The target is bacterial holo-[acyl-carrier-protein] synthase, the enzyme that attaches the phosphopantetheine arm to acyl carrier protein. The site is a mostly helical surface bearing aromatic, polar and charged side chains.

Target sequence: MIHGIGIDMVAVSRMRDNIDQYGNNFASKILNDHELKEYESVSSPAHYLAKHFAAKEALTKALGTGFRDGISLKNISIHHETSGQPRIVCDGKTREIMSSIGIVSCHLSLSDEKDYAYACVVLEKTHAAGH

Starting antibody Fv: VH: QVQLQESGPGLVKPSETLSLTCTVSGSSLSSYSVHWVRQPPGKGLEGLGVIRIRGTLYYNSALMSRVTISKDNSKSQVSLKMSSLTAADTAVYYCARIKLSLGEAVWGQGTTVTVSS VL: DIQMTQSPSSLSASLGDRVTISCSASQGIFGMLNWYQQKPDGTVKLLIYYANKLQSGVPSRFSGSGSGTDYTLTISSLQPEDIATYYCQQDFWGTMTFGGGTKLEIK

Structure prediction before any mutation:
């Protein structure tokens, strides 16, 4: 059973401009410590940030919450499997809220082109967890 | 040491195009964002637009059809053009040079523009 | 676009008072919030950037706090030279968007 769907689109230039404007402090506002370690070695910091921000925004849209009530950019991580397939890992208050409403699956699709990153998140509940 | 100076006409007629220039002395502009901000008499600050470090432009959505910002790094100048002026465009116009990764923000003194027939 | 709501619009306080000014964004700005001071002569300068970082040369009685959508400027002990109008400003989402301003006067 689908709980919600979220879509977000992020301009890569916005991430690049904010990196230029704010320096390393900008990445640390979006990324948690695990992601920041990966960020240090990526070939395009702006694309990395755009994809991660889009994914985190899409998740909060699928939840219907936005970044409120303890749901923050820091509780949401984007991990990559050995195949390269992205997935969302939540901790802290975000994980607690998702568990409390019975979310059992989180599906993520990412795509980017030169100028934009796109994310789609689908959240599922079980029939047993639907309450 | 770094100084910004806005320059342009003080009096402009309705329906005409305003042209302002922000000239920076004491440094180059190539690594900085430059903002245009105005303040109508007795009112607050209103951002008009920005040219970011890499040349990306963002405009105030209410004004974007009338506003054009450009940068000339060789002259250390940023220009503002605003078309279809009305009396509501009477304000003090400021430019500001910004790079917060270095903790730098420098504002000009502002130039008064009056739109009157 | 983003709306910045600043309160109060004016404030009268005594020398030495602790002064607090609030700023709220219509959507998350993730700490990309700055505070500016405009003196009565029109001079504008940056006080606080990244919500809580003090600009070089700004007295330590000024501080900023907040996250998400809600931010605060505090003057711990009001001084005569603090007569000014204070603006919050974000630039995470496009161009500078300012709050309506808080005119601070001394009783």
């Amino acid at each position: 059973m689908i709980h919600g769907i979220g879509i977000d689109m992020v301009a890569v230039s916005r991430m690049r401009d904010n990196i230029d404007q704010y320096g390393n402090n900008f990445a640390s506002k979006i990324l948690n410590d695990h992601e920041l370690k990966e960020y240090e070695s990526v070939s395009s910091p702006a694309h990395y940030l755009a994809k991660h921000f889009a994914a985190k925004e899409a998740l909060t849209k699928a939840l219907g919450t936005g970044f409120r009530d303890g749901i923050s950019l820091k509780n949401i991580s984007i991990h990559h499997e050995t195949s390269g397939q992205p997935r969302i890992v939540c901790d802290g208050k975000t994980r607690e809220i998702m568990s409390s409403i019975g979310i059992v699956s989180c599906h993520l699709s990412l795509s980017d082109e030169k100028d934009y990153a796109y994310a789609c998140v689908v959240l599922e509940k079980t029939h047993a967890a639907g309450h | 040491q770094v100084q910004l100076q806005e320059s342009g006409p003080g009096l402009v007629k309705p329906s005409e195009t305003l042209s302002l220039t922000c000239t920076v002395s004491g440094s180059s502009l190539s690594s900085y964002s430059v903002h245009w901000v105005r303040q109508p008499p007795g009112k607050g600050l209103e951002g008009l637009g920005v040219i970011r470090i890499r040349g990306t432009l963002y405009y105030n959505s209410a004004l974007m059809s009338r506003v054009t910002i450009s940068k000339d790094n060789s002259k250390s100048q940023v220009s503002l053009k605003m078309s279809s002026l009305t009396a509501a465009d009477t304000a003090v116009y400021y430019c500001a040079r910004i790079k917060l990764s270095l903790g730098e923000a420098v504002w000009g003194q502002g130039t008064t523009v009056t739109v009157s027939s | 676009d983003i709306q910045m709501t600043q309160s109060p619009s004016s404030l009268s306080a005594s020398l030495g008072d602790r002064v607090t000014i609030s700023c709220s964004a219509s959507q998350g700005i993730f700490g990309m919030l700055n505070w500016y001071q405009q003196k009565p002569d029109g001079t504008v300068k940056l006080l606080i950037y990244y919500a809580n970082k003090l600009q070089s040369g700004v007295p330590s009685r000024f501080s900023g706090s907040g996250s998400g959508t809600d931010y605060t400027l505090t003057i711990s002990s009001l001084q005569p030279e603090d007569i000014a109008t204070y603006y919050c400003q974000q630039d995470f989402w496009g161009t500078m968007t300012f709050g309506g301003g808080t005119k601070l006067e001394i009783k």

Binder residues carry H: or L: for the heavy or light chain, each numbered sequentially; unprefixed residues are the target's. All structures and binding effects here are computed, not measured.

The first trial is H:I53L/L:F92Y. H:Ile53 rests against Asp20, while L:Phe92 packs on Phe26 and Phe53 and hydrogen-bonds to Arg14 through its backbone. Predicted binding is greatly reduced, so the starting design stays. No reliable binding arrangement emerges, leaving no contacts to show which substitution is responsible.

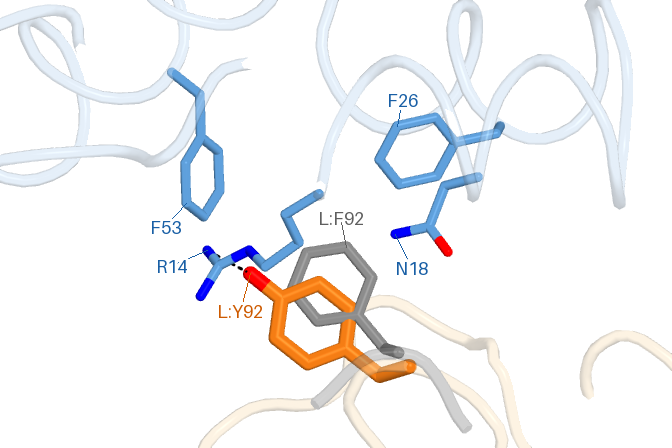
L:F92Y near Arg14, Asn18, Phe26 and Phe53, with the old side chain gray, the new one orange and target residues blue. In every panel, a dashed line is a polar contact in that particular model; only those that persist from model to model count as bonds in the text.

Next comes L:F30Y/L:W93F. Both original rings touch Phe53, and L:Phe30 also meets Phe67 and Leu73. Predicted binding is essentially unchanged, and the pair is set aside. L:Tyr30 loses Phe67 but hydrogen-bonds to Glu57, while L:Phe93 leaves Phe53 for Arg14. Gains and losses may cancel.

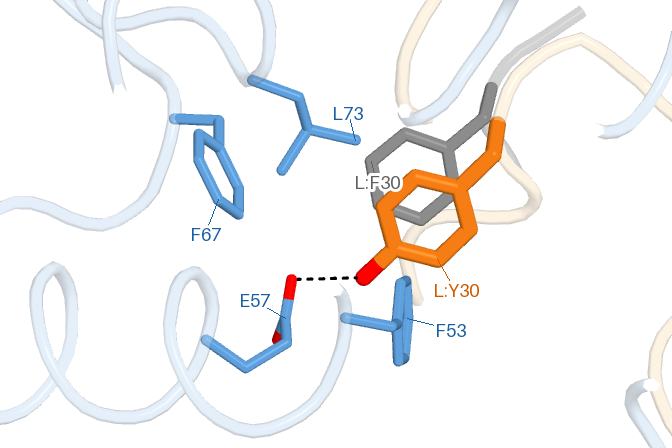
L:F30Y with Phe53, Glu57, Phe67 and Leu73.

H:L100I/L:F92L alters L:Phe92 along with H:Leu100, which packs on Tyr22 and shares a backbone hydrogen bond with Gln21. The pair is predicted to strengthen binding and becomes the best design so far. H:Ile100 keeps the same contacts. L:Leu92 packs on Asn18, Tyr22 and Phe26, and its backbone bond moves to Asn18. L:Trp93 gains Met15, while L:Phe30 loses Phe67. A smaller, flexible side chain may fit better at L:92, though neither substitution is tested alone.

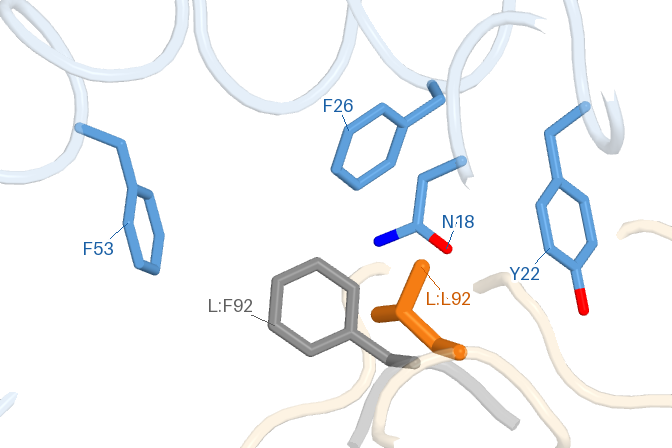
L:F92L with Asn18, Tyr22, Phe26 and Phe53.

H:I100H replaces the new isoleucine beside Gln21 and Tyr22. It comes out behind in the prediction and is dropped. Histidine keeps the old contacts and adds packing and a hydrogen bond with Gln21, so the contact pattern does not explain the loss. Burying a polar ring may cost more than the bond returns.

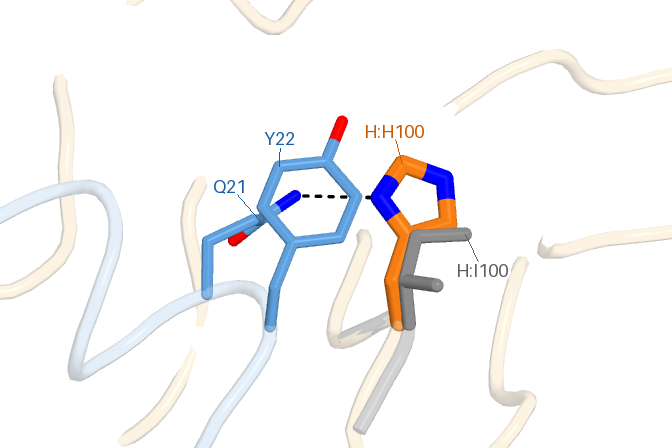
H:I100H with Gln21 and Tyr22.

In H:R54K/L:Y50I, the original arginine forms a salt bridge with Asp20 and lies against the like-charged Arg16. The tyrosine packs on Tyr22 and Asn25 and hydrogen-bonds to Tyr22's backbone. The prediction barely moves, and neither substitution is kept. H:Lys54 retains the salt bridge and clears Arg16. L:Ile50 retains the packing without the hydrogen bond, and H:Ile100 loses its backbone bond to Gln21. Preserving charge and packing seems to be enough here.

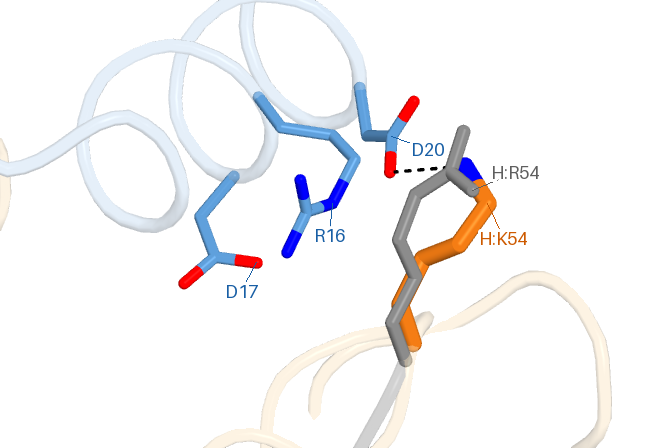
H:R54K with Arg16, Asp17 and Asp20.

H:R52K/H:T56K changes two neighbors of Asp17: H:Arg52 packs against it and H:Thr56 hydrogen-bonds to it. Predicted binding is about the same, so the best design so far stands. H:Lys52 stays on Asp17, and H:Lys56 turns to Ser13. Positive charge near the aspartate may make up for the missing bond.

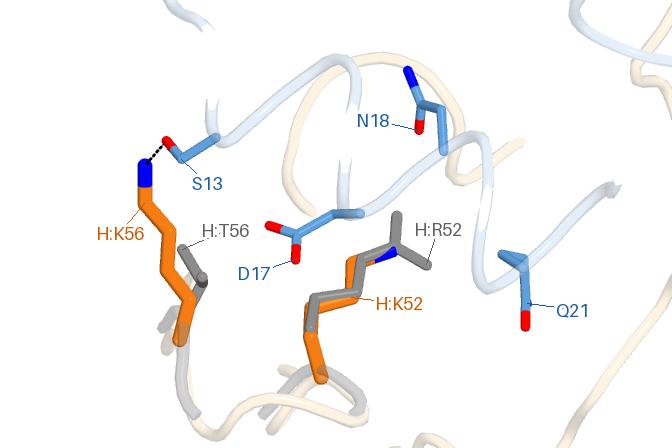
H:R52K/H:T56K with Ser13, Asp17, Asn18 and Gln21.

H:R54N returns to the arginine that pairs with Asp20. This variant is predicted to bind much more weakly and is discarded. Asparagine offers Asp20 only a neutral hydrogen bond; H:Ile53 also loses Asp20, and H:Ile100 its bond to Gln21. Since lysine was tolerated, a long, positive side chain is probably what matters.

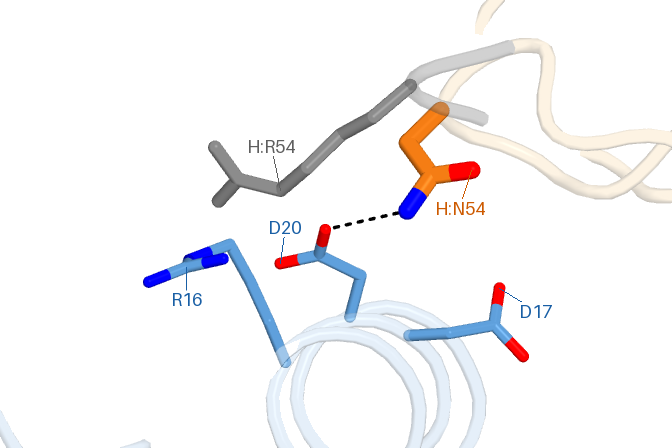
H:R54N with Arg16, Asp17 and Asp20.

H:I100V trims one carbon from the isoleucine on Tyr22. It is predicted to weaken binding, and isoleucine stays. Valine keeps the backbone bond and touches both Gln21 and Tyr22, so no lost contact accounts for this. Taken with histidine, it suggests that both size and nonpolar character count.

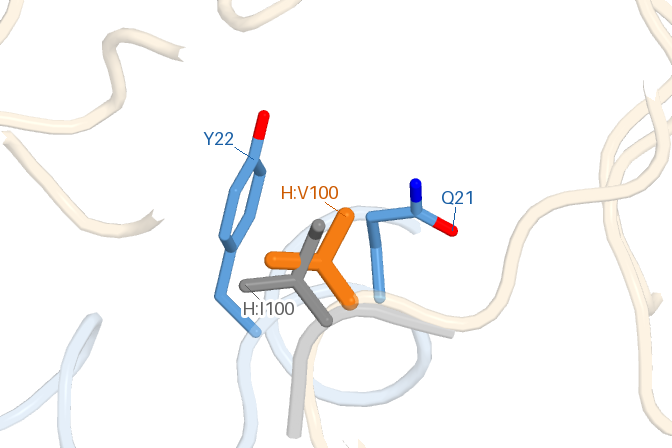
H:I100V with Gln21 and Tyr22.

L:Y50N replaces the ring lying on Tyr22 and Asn25. Predicted binding is reduced, and the substitution is rejected. Asparagine only grazes those residues. Isoleucine, which kept the packing, was tolerated in its pair, so nonpolar bulk appears more important than the hydroxyl.

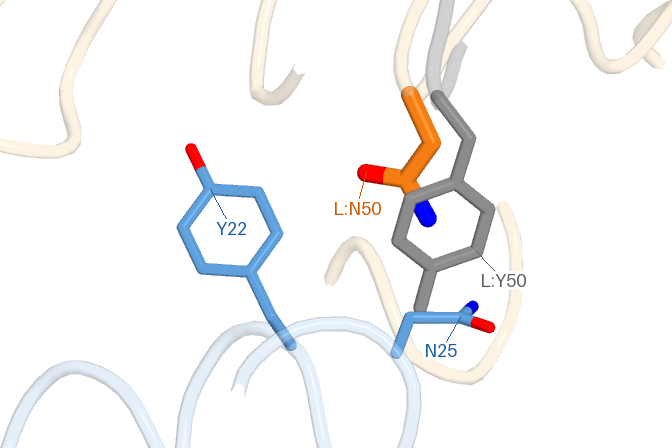
L:Y50N with Tyr22 and Asn25.

L:N34V alters an asparagine that just brushes Tyr22. The prediction shows no real change, and asparagine is retained. Valine makes no consistent target contact, and there was probably little to lose.

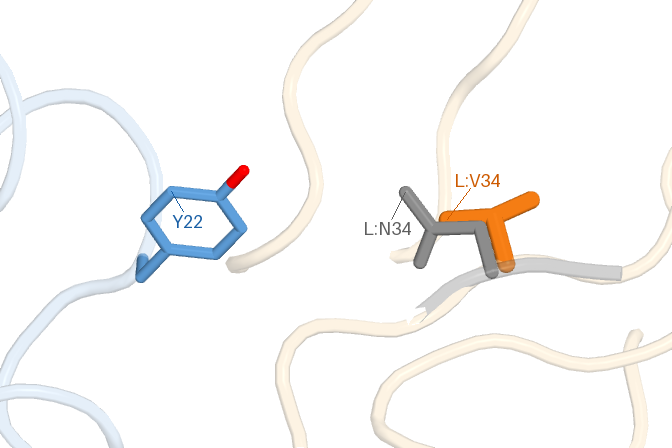
L:N34V with Tyr22.

L:F30S replaces a phenylalanine that now packs on Lys29, Phe53 and Leu73. It comes out far behind in the prediction and is abandoned. The complex no longer settles into a trustworthy arrangement. Serine is presumably too small to cover this largely nonpolar patch, which points to the ring as an anchor.

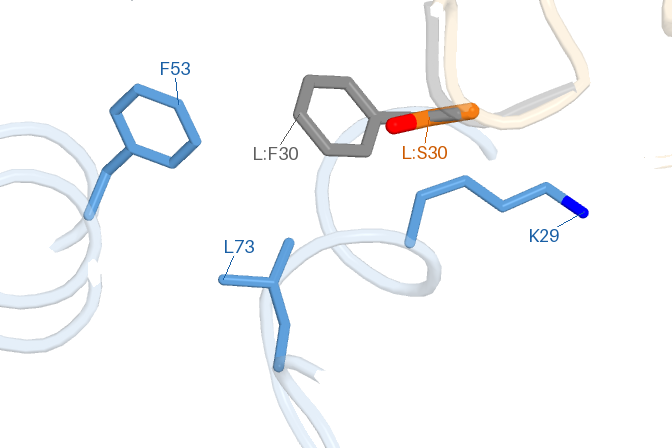
L:F30S with Lys29, Phe53 and Leu73.

H:R52M/H:T56V revisits the arginine and threonine touching Asp17. The pair is predicted to weaken binding sharply and is not kept. H:Met52 still packs on Asp17, H:Val56 hardly reaches it, and L:Leu92 loses Tyr22. The tolerated lysines also gave up the threonine's bond, so the likelier problem is surrounding a carboxylate with nonpolar groups.

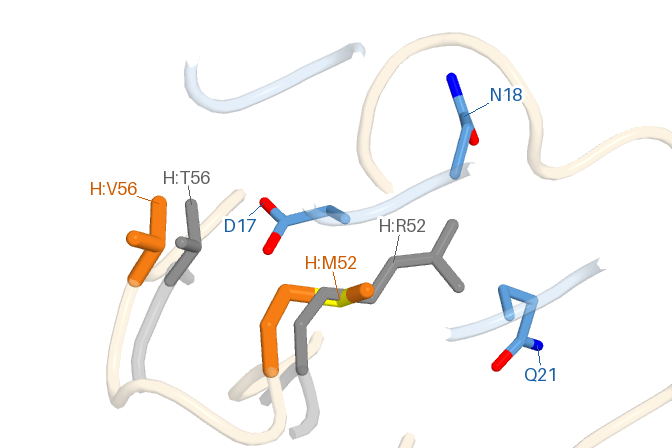
H:R52M/H:T56V with Asp17, Asn18 and Gln21.

H:K99R exchanges a lysine that only skims Asp20 and Gln21. The variant is predicted to bind more tightly and becomes the best design so far. H:Arg99 hydrogen-bonds to the backbone of Asp20. The charge is the same, so the gain probably reflects the guanidinium group's reach and hydrogen-bonding geometry.

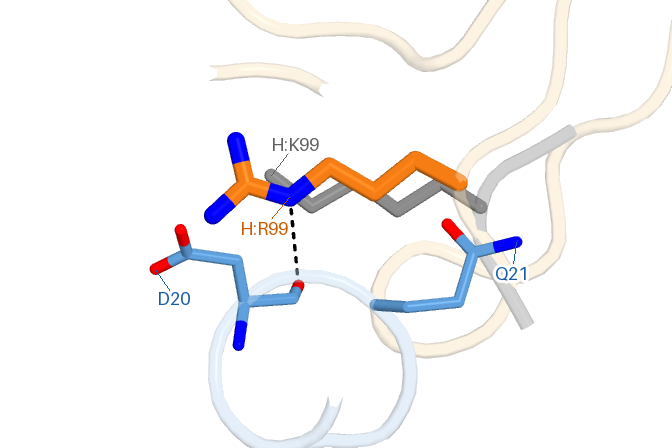
H:K99R with Asp20 and Gln21.

H:R99N/H:S101Y changes that arginine together with H:Ser101, which touches Tyr22 and shares a backbone hydrogen bond with Gln21. Predicted binding is much reduced, so both are dropped. H:Asn99 shifts to Tyr22 and H:Tyr101 to Asn25. The loop loses its backbone bonds to Gln21 and its bond to Asp20, despite new bonds from H:Ser33 and H:Arg52 elsewhere. The bulky tyrosine may displace the loop, but its effect cannot be separated from losing the arginine.

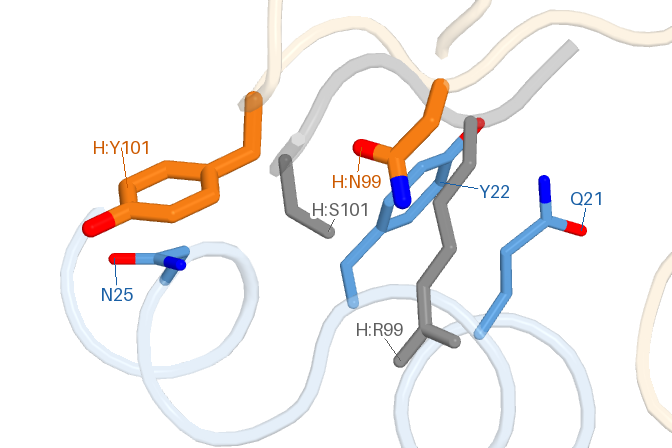
H:R99N/H:S101Y with Gln21, Tyr22 and Asn25, the old binder superposed on the new pose.

L:G28W/L:F30Y involves a glycine with no lasting target contact and the ring on Lys29, Phe53 and Leu73. The pair comes out ahead in the prediction and is carried forward. L:Trp28 packs on Arg68 and Asp69. L:Tyr30 packs on Phe26, Lys29 and Phe53 and hydrogen-bonds to Glu57 and Arg68. The wider footprint plausibly helps, though neither substitution can take sole credit: the earlier trial of L:F30Y also included a partner.

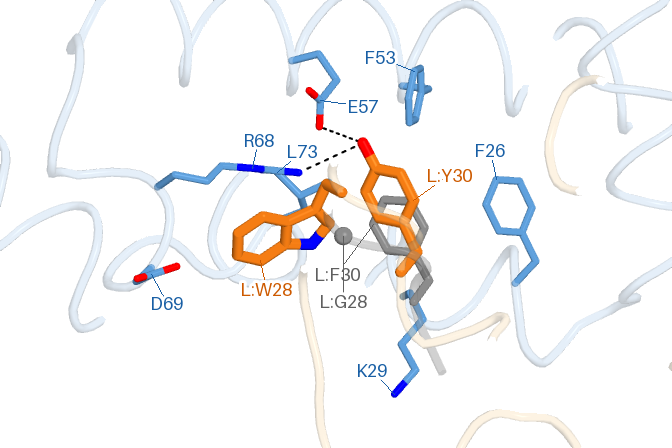
L:G28W/L:F30Y with Phe26, Lys29, Phe53, Glu57, Arg68, Asp69 and Leu73.

L:D91N neutralizes an aspartate that hydrogen-bonds to Gln21 and Tyr22 and packs on the latter. It is predicted to weaken binding greatly, and aspartate stays. L:Asn91 has only a bond from its backbone to Tyr22. The heavy chain shifts too, with H:Arg52 gaining a salt bridge to Asp17 while H:Ile53 loses Asp20. The carboxylate, a stronger hydrogen-bond acceptor than the amide, may hold this region in register.

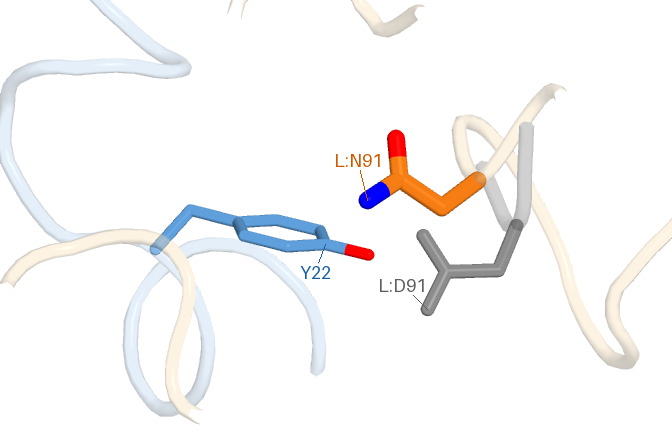
L:D91N with Tyr22, the old binder superposed on the new pose.

The best design overall carries H:K99R/H:L100I/L:G28W/L:F30Y/L:F92L. It is predicted to bind far more tightly than the starting design, and its interface is modelled with confidence.

Final sequences: VH: QVQLQESGPGLVKPSETLSLTCTVSGSSLSSYSVHWVRQPPGKGLEGLGVIRIRGTLYYNSALMSRVTISKDNSKSQVSLKMSSLTAADTAVYYCARIRISLGEAVWGQGTTVTVSS VL: DIQMTQSPSSLSASLGDRVTISCSASQWIYGMLNWYQQKPDGTVKLLIYYANKLQSGVPSRFSGSGSGTDYTLTISSLQPEDIATYYCQQDLWGTMTFGGGTKLEIK

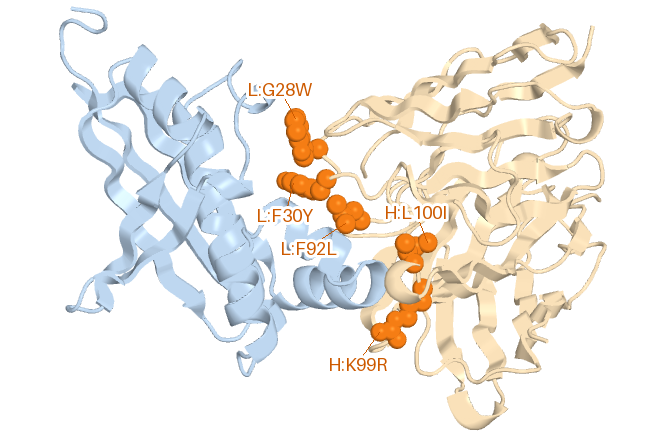
The whole final complex, with the target pale blue, the binder pale orange and side chains that differ from the start as orange spheres.

The predictions favor a binder that meets three neighboring regions on their own terms. The acidic Asp17 and Asp20 suit long, positive side chains at H:52 and H:54, a polar or charged one at H:56, and arginine at H:99 to reach the backbone. Gln21 and Tyr22 suit aspartate at L:91, isoleucine at H:100 and nonpolar bulk at L:50, with H:Ile100 and the small H:Ser101 supplying backbone hydrogen bonds. The patch around Phe26 and Phe53 suits an aromatic ring at L:30, supported by L:Leu92 and L:Trp93; the favored combination of L:Tyr30 and L:Trp28 extends this contact to Glu57, Arg68 and Asp69.

The predictions argue against removing positive charge beside the aspartates, neutralizing L:Asp91, putting small polar residues at L:30 or L:50, and shrinking H:Ile100 or making it polar. Tyrosine at L:92 or H:101 also deserves caution, although each was seen only alongside another substitution.